Mutating a minibinder against a Salmonella fatty acid regulator

The target is the fatty acid metabolism regulator protein of Salmonella enterica.

Target sequence: MTRTTLREVLQRLARDGWLTIQHGKPTKVNNFWETSGLNILETLARLDHESVPQLIDNLLSVRTNISTIFIRTALRQHPDKAQEVLATAHEVADHADAFADLDYNIFRGLAFASGNPIYGLILNGMKGLYTRIGRHYFANPEARSLALGFYHKLSSLCEQGAHDQVYETVRRYGHDSGEIWHRMQKNLPGDLAIQGR

Starting minibinder: SREEYIKSQRKYLKVKLNQIDDLINSLDELVDDGSEDSKDLEILRRMVAYQRKKLEKDPSYFETIEIFSNLVIELLKEVLEDMKKQQ

Co-folded model of the target and the binder:
């Protein structure tokens, strides 16, 4: 087994944006948000979601916002591919792990079906954290029912060519799923409720 | 209240940063003065000092301090365990 060294720790921290190692100059300590990228999501996948509730809310907000764009594009530009992705919901087993995998694969599949693979790469970077959140979220049967309704609605809009309704459909899903997620988090003591602002 | 939340989180995160300092101190006892390891530990002390400044001045950075602390605690525990096995 290879030994973990202090040098390897610093190299990891530099890769993740906490440090800038400079040739011939002192190492610079960074403001993380000015220098880091999406690779931090791998680190977050190992953490308890209750430790970073605002960051998780921000991740879900970004997922919703960018998906309004790539889902509409996928349905408009590549409707057969989008329908193929959405059809994977028909066989899903009715439990949390299956829905977490399905939901991630639907968003990722629609991201690639948009024809802009950068959306797909963003979803690749989210996989660990997104599916971990999903395993908690989809333990709630209301969450599973809401998701199935959403996938069915998207398939229906695609069939109808009603692309102008996709933006509102995705935003409504993001809002309703977020409300379920927040209710699940509100089981916490009063001091954690203050974090909700 | 928001003030009570901020006060509570500062206390909590200060404990985590103290834990990192304790790990750094334990590692410092196992490395030679002036070595590359000693220089690397000094960089880690500067990182902790940066987090302490943010803790006092910027509540919007608190979750970032949490991420930093959990990651660094995990990594330094691994280094410390590996150094102890080589004694």
């Amino acid at each position: 087994m290879t030994r973990t060294t202090l040098r390897e720790v610093l190299q990891r921290l530099a890769r993740d944006g906490w440090l800038t190692i400079q040739h011939g100059k002192p190492t610079k300590v960074n403001n993380f948000w000015e220098t880091s990228g999406l690779n931090i999501l791998e680190t977050l996948a190992r953490l308890d979601h209750e430790s970073v509730p605002q960051l998780i809310d921000n991740l879900l907000s970004v997922r919703t916002n960018i998906s309004t764009i790539f889902i509409r594009t996928a349905l408009r530009q590549h409707p057969d591919k989008a329908q193929e992705v959405l059809a994977t919901a028909h066989e899903v087993a009715d439990h949390a792990d299956a829905f977490a995998d399905l939901d991630y694969n639907i968003f990722r599949g629609l991201a690639f079906a948009s024809g802009n693979p950068i959306y797909g790469l963003i979803l690749n970077g989210m996989k660990g954290l997104y599916t971990r959140i999903g395993r908690h979220y989809f333990a709630n049967p209301e969450a599973r029912s809401l998701a199935l309704g959403f996938y069915h609605k998207l398939s229906s809009l695609c069939e109808q060519g009603a692309h102008d309704q996709v933006y509102e459909t995705v935003r409504r899903y993001g809002h309703d799923s977020g409300e379920i997620w927040h209710r699940m988090q509100k089981n916490l003591p009063g001091d954690l409720a203050i974090q909700g602002r | 209240s928001r003030e009570e939340y901020i006060k509570s989180q500062r206390k909590y995160l200060k404990v985590k940063l103290n834990q990192i300092d304790d790990l750094i101190n334990s590692l410092d006892e196992l490395v030679d003065d002036g070595s590359e390891d000693s220089k690397d530990l000094e960089i880690l002390r500067r990182m902790v000092a940066y987090q302490r400044k943010k803790l006092e001045k910027d509540p919007s950075y608190f979750e970032t301090i949490e991420i930093f602390s959990n990651l660094v605690i995990e990594l330094l525990k691994e280094v410390l365990e590996d150094m102890k096995k080589q004694q």

All structures and binding outcomes here are computed predictions, not measurements.

Trial 1 makes L76→R and D82→T in helix 3 of the starting binder. Predicted binding is sharply reduced. L76 only grazes the target's L6, while D82 lies against target R3 and hydrogen-bonds to the backbone of T4. The mutant cannot be placed reliably on the target, so there are no new contacts to show which mutation is responsible. The starting sequence remains the working design.

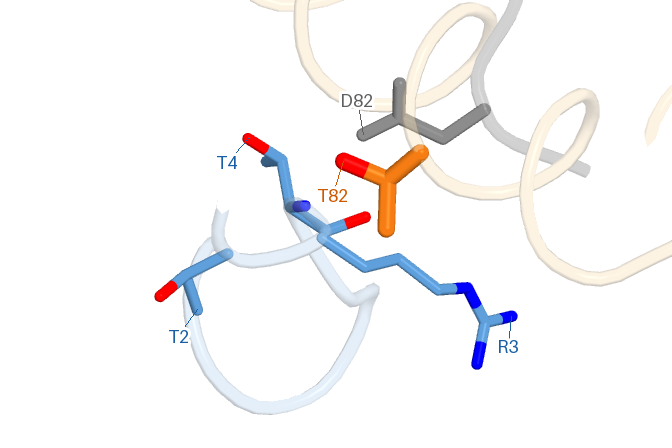
D82→T overlaid on the earlier pose, with the old side chain gray, the new one orange and target T2, R3 and T4 blue. Dashes in these pictures mark polar contacts in a single prediction; some don't hold up in repeat predictions, and the text doesn't count them.

Trial 2, R46→Q in the binder's helix 2, is predicted to improve binding. The arginine touches target V29 and hydrogen-bonds to the backbone of the target's loop residue T27. Glutamine keeps that bond and adds one to T27 itself, so a shorter, neutral amide may fit this loop better. The binder also shifts: its I43, Y50 and Q51 pick up target I21, K28 and V29 respectively, while its M47 leaves target L13 and W18, and Y50 leaves target N30. Q46 joins the working design.

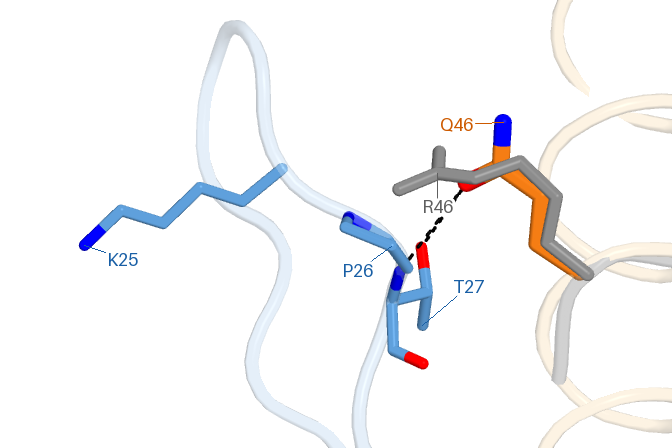
R46→Q beside target K25, P26 and T27, with the old binder overlaid on the new pose.

Trial 3 pairs M47→V in helix 2 with E74→D in helix 3, and predicted binding is unchanged. Valine meets target L19 and V29 as methionine does, and aspartate preserves the salt bridge to target R46. The shorter side chains seem to do the same jobs, and neither is kept.

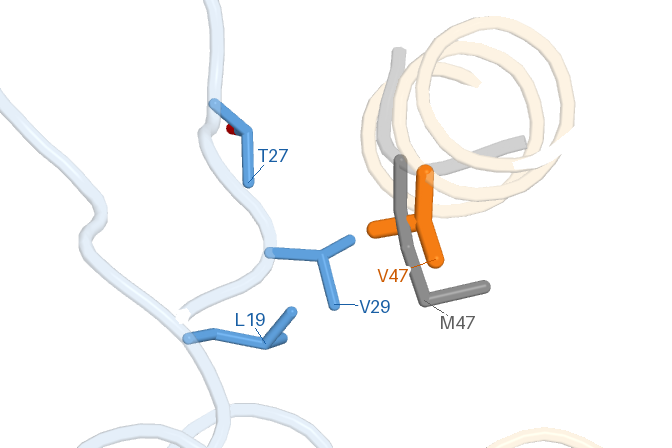
M47→V with target L19, T27 and V29.

In trial 4, M47→A and E63→K together give higher predicted affinity. On helix 3, E63 sits near another negative charge, the target's D48. Lysine instead rests against D48 and forms salt bridges with it and with target E50. Alanine, meanwhile, only brushes the target's L19, T27 and V29, and binder F68 loses touch with target L13. Turning repulsion into attraction is the likeliest explanation, though neither mutation is tested alone. Both enter the working design.

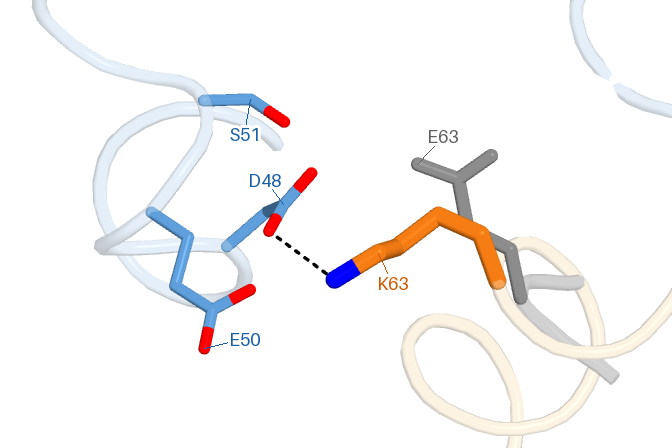
E63→K with target D48, E50 and S51.

Trial 5 combines L27→I in helix 1 with E36→Q in helix 2 and is predicted to be neutral. Isoleucine makes fuller contact with target L6, while glutamine gives up the salt bridge to target R7. Either that bridge matters little or the two effects cancel. The working design stays as it is.

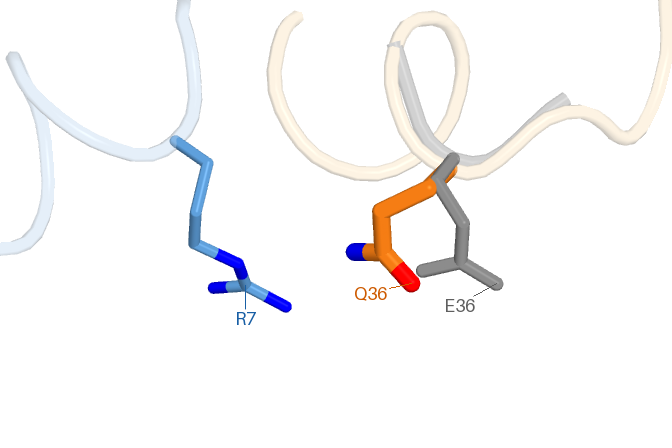
E36→Q with target R7.

Trial 6, L75→M in helix 3, leaves predicted binding unchanged. Methionine retains leucine's hydrophobic contacts with target V9 and L13 and also reaches R12 on the same target helix. The extra reach brings no evident benefit, so leucine stays.

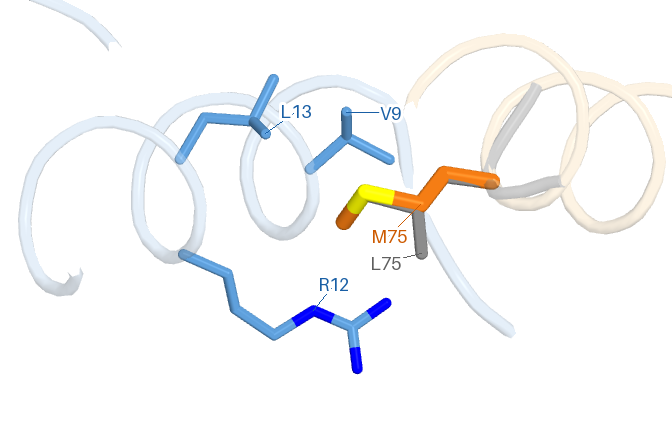
L75→M with target V9, R12 and L13.

Trial 7 repeats L75→M and adds D82→E. Predicted affinity is about the same. Methionine again reaches target R12, and glutamate stays against target R3 but loses aspartate's hydrogen bond to the T4 backbone. Neither mutation is carried forward.

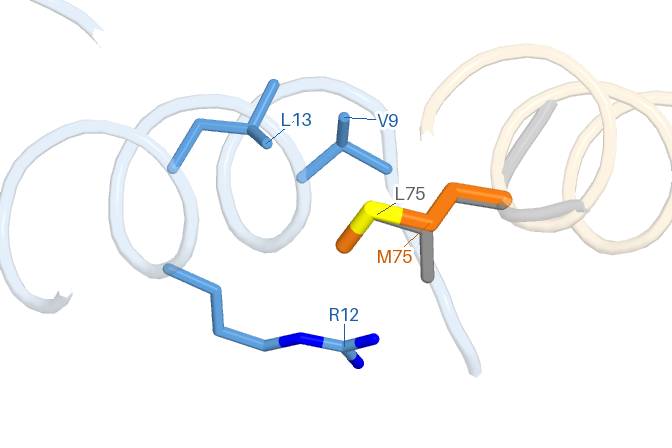
L75→M in the double mutant, with target V9, R12 and L13.

Trial 8 puts L71→P and E78→Q into helix 3, which is predicted to impair binding severely. L71 nestles among the target's hydrophobic L13, W18 and L47, and E78 hydrogen-bonds to target T4. No dependable binding position emerges for the mutant, and it is dropped. Proline is the natural suspect, since it removes leucine's bulk and lacks the backbone NH that holds a helix together.

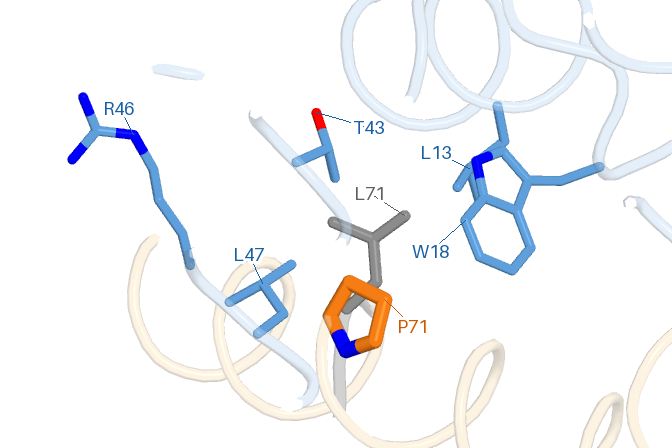
L71→P with target L13, W18, T43, R46 and L47.

Trial 9 tries I43→Y in helix 2 alongside L75→M, a pair predicted to be neutral. Tyrosine keeps isoleucine's contacts with target L10 and I21 but loses T27, while methionine adds target R12 as before. The aromatic ring appears to fit without helping, and both mutations are set aside.

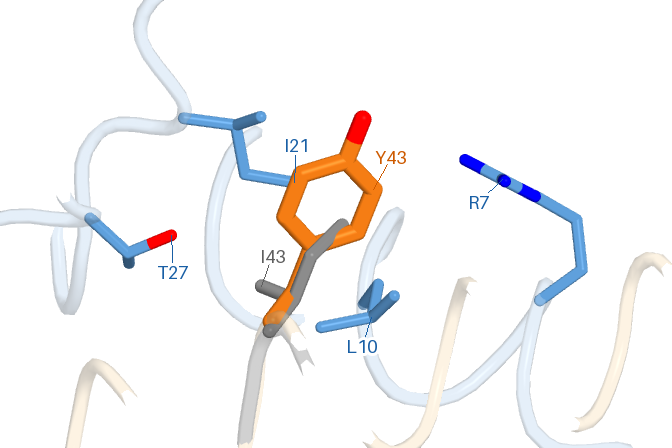
I43→Y with target R7, L10, I21 and T27.

Trial 10 makes D82→E alone, and predicted binding is unchanged. The longer acid still leans on target R3 but no longer bonds to the backbone of T4, which suggests that this hydrogen bond is dispensable. The working design keeps D82.

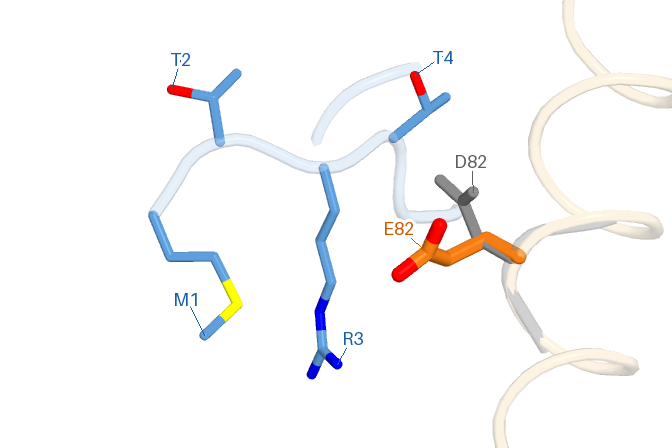
D82→E with target M1, T2, R3 and T4.

Trial 11 brings D40→F and L44→I to the binder's helix 2. Predicted affinity holds steady. D40 touches target R7 and L10, holding R7 through a salt bridge and a backbone hydrogen bond. Phenylalanine loses those polar links but lies across target L6, R7 and L10, so added nonpolar contact may compensate. Isoleucine meets target L10 just as leucine does. Neither is adopted.

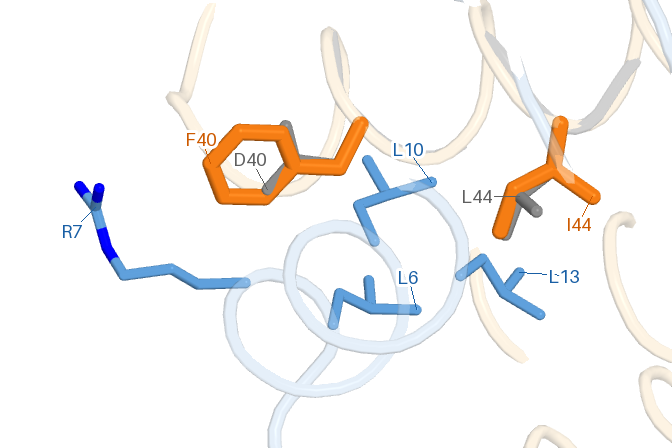
D40→F and L44→I with target L6, R7, L10 and L13.

In trial 12, T64→M and D82→F, both in helix 3, are predicted to be neutral together. Methionine adds target N31 to threonine's contact with F32. Phenylalanine stays against target R3 without the bond to T4. Neither is kept, but this tolerance at position 82 hints that L76→R is the more damaging half of trial 1.

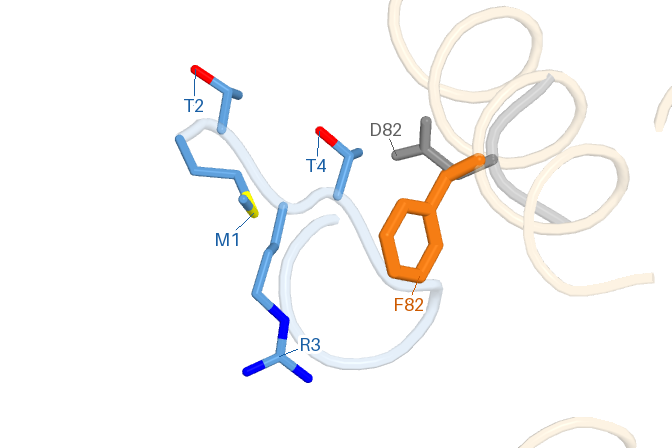
D82→F with target M1, T2, R3 and T4.

Trial 13 joins L27→R in helix 1 to F68→Y in helix 3, with no real change in predicted binding. Arginine, like leucine, only skims target L6. Tyrosine keeps the ring against target W18, L19 and V29 and adds L13. Elsewhere, binder Y61 gains a hydrogen bond to the target's V29 backbone, while binder D37 and V79 lose target L6. Gains and losses may balance, and the working design stands.

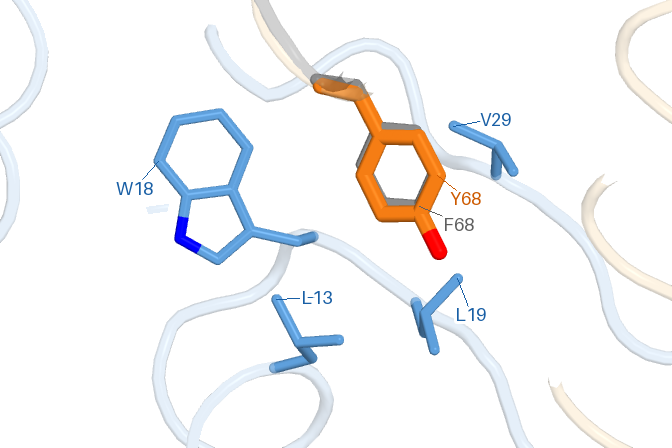
F68→Y with target L13, W18, L19 and V29.

Trial 14 shortens two helix 3 side chains with I67→V and L71→A. Predicted affinity is much lower. Valine keeps isoleucine's contacts with target W18, F32, L47 and D48 but falls short of target L44. Alanine loses target L13 and W18 and scarcely reaches L47. Binder N70 gains packing and a backbone hydrogen bond with target L47, while binder E66 comes near the like-charged target D48. The pair probably leaves a hydrophobic patch underfilled, in line with trial 8, and is discarded.

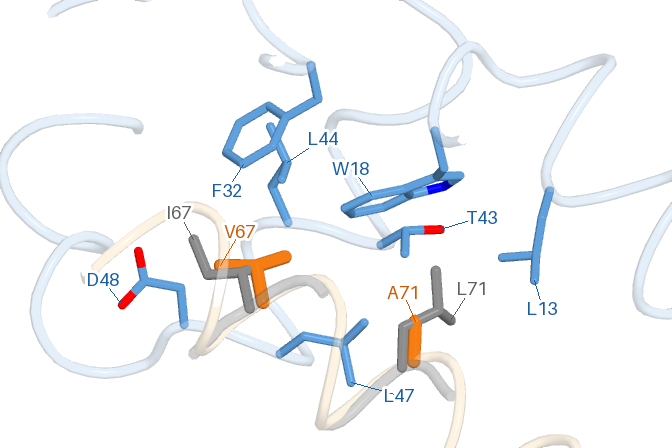
I67→V and L71→A with target L13, W18, F32, T43, L44, L47 and D48.

Trial 15, E29→K in helix 1, is predicted to be neutral. Neither side chain makes lasting contact with the target, so this charge reversal has no obvious partner to act on. It is not retained.

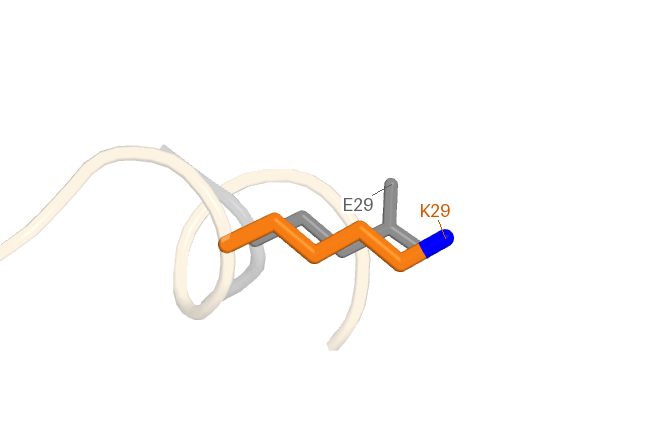
E29→K, with no target residue near enough to draw.

Trial 16 makes D40→P in helix 2 and M83→E in helix 3. Predicted binding is unchanged. Proline gives up aspartate's links to target R7 and touches L6 and L10, while glutamate loses methionine's contact with target L6. The contacts do not explain why these losses, or a proline in this helix, cost so little. Neither mutation is kept.

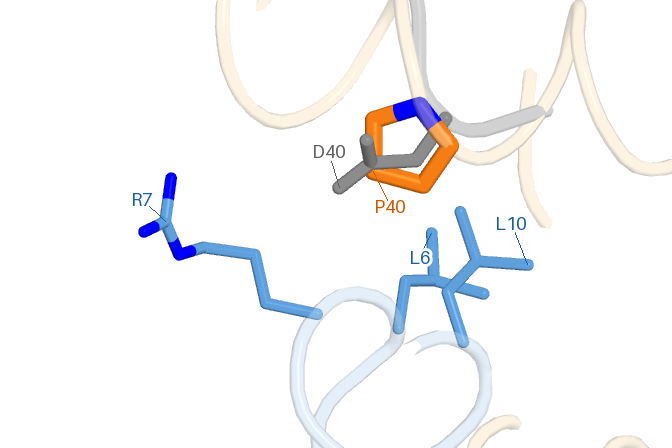
D40→P with target L6, R7 and L10.

Trial 17 combines A47→S in helix 2 with E78→Q in helix 3, and predicted affinity stays about level. Serine, like alanine, hardly reaches target L19, T27 and V29. Glutamine rests against target T4 in place of glutamate's hydrogen bond. Binder Y61 gains a bond to the target's V29 backbone and binder F68 regains target L13, without evident benefit. The pair is left out.

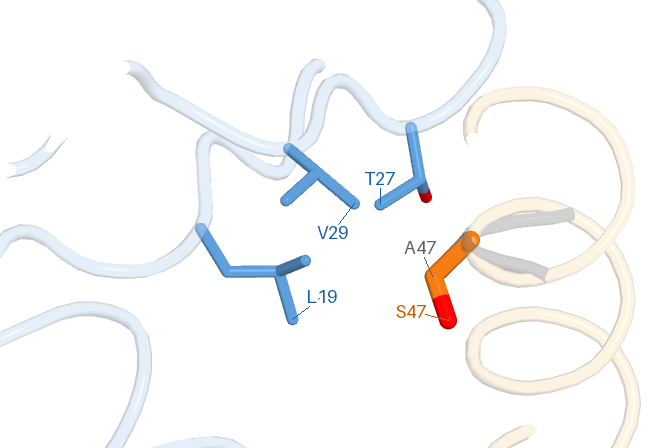
A47→S with target L19, T27 and V29.

The best design comes from trial 4 and carries R46→Q, M47→A and E63→K. Its interface is confidently modelled, and its predicted affinity is higher than that of the starting binder.

Final sequence: SREEYIKSQRKYLKVKLNQIDDLINSLDELVDDGSEDSKDLEILRQAVAYQRKKLEKDPSYFKTIEIFSNLVIELLKEVLEDMKKQQ

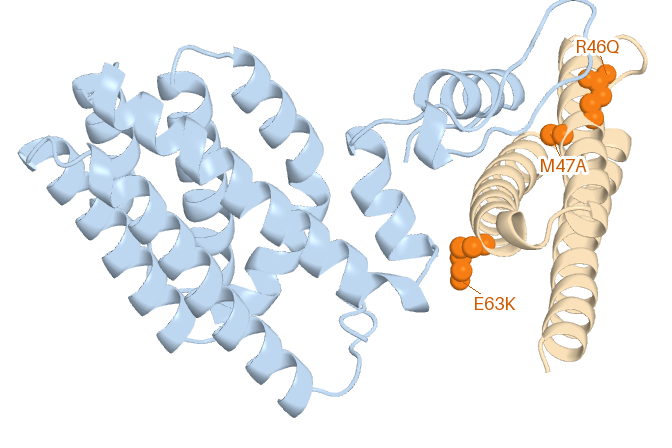
The final complex, with the target pale blue, the binder pale orange and the side chains changed by R46→Q, M47→A and E63→K as orange spheres.

The predictions favor a binder that covers the target's patch of L13, W18, F32, L44 and L47 with substantial hydrophobic side chains. Binder I67 and L71 appear to carry this job, flanked by an aromatic ring at 68 and leucine or methionine at 75. On helix 2, hydrophobic residues at binder positions 43 and 44 cover target L10. Around this core, the predictions favor glutamine at 46 to hydrogen-bond with target T27, and lysine at 63 facing the acidic target D48 and E50, a mutation tested only together with alanine at 47.

Binder positions 36, 40 and 82, which face target R7, R3 and T4, are more forgiving in the combinations tried, and extra reach at 64 or 75 brings no predicted gain. The things to avoid are shrinking 67 and 71 together and, less certainly because each is judged from a paired mutation, proline at 71, arginine at 76 and a negative charge at 63.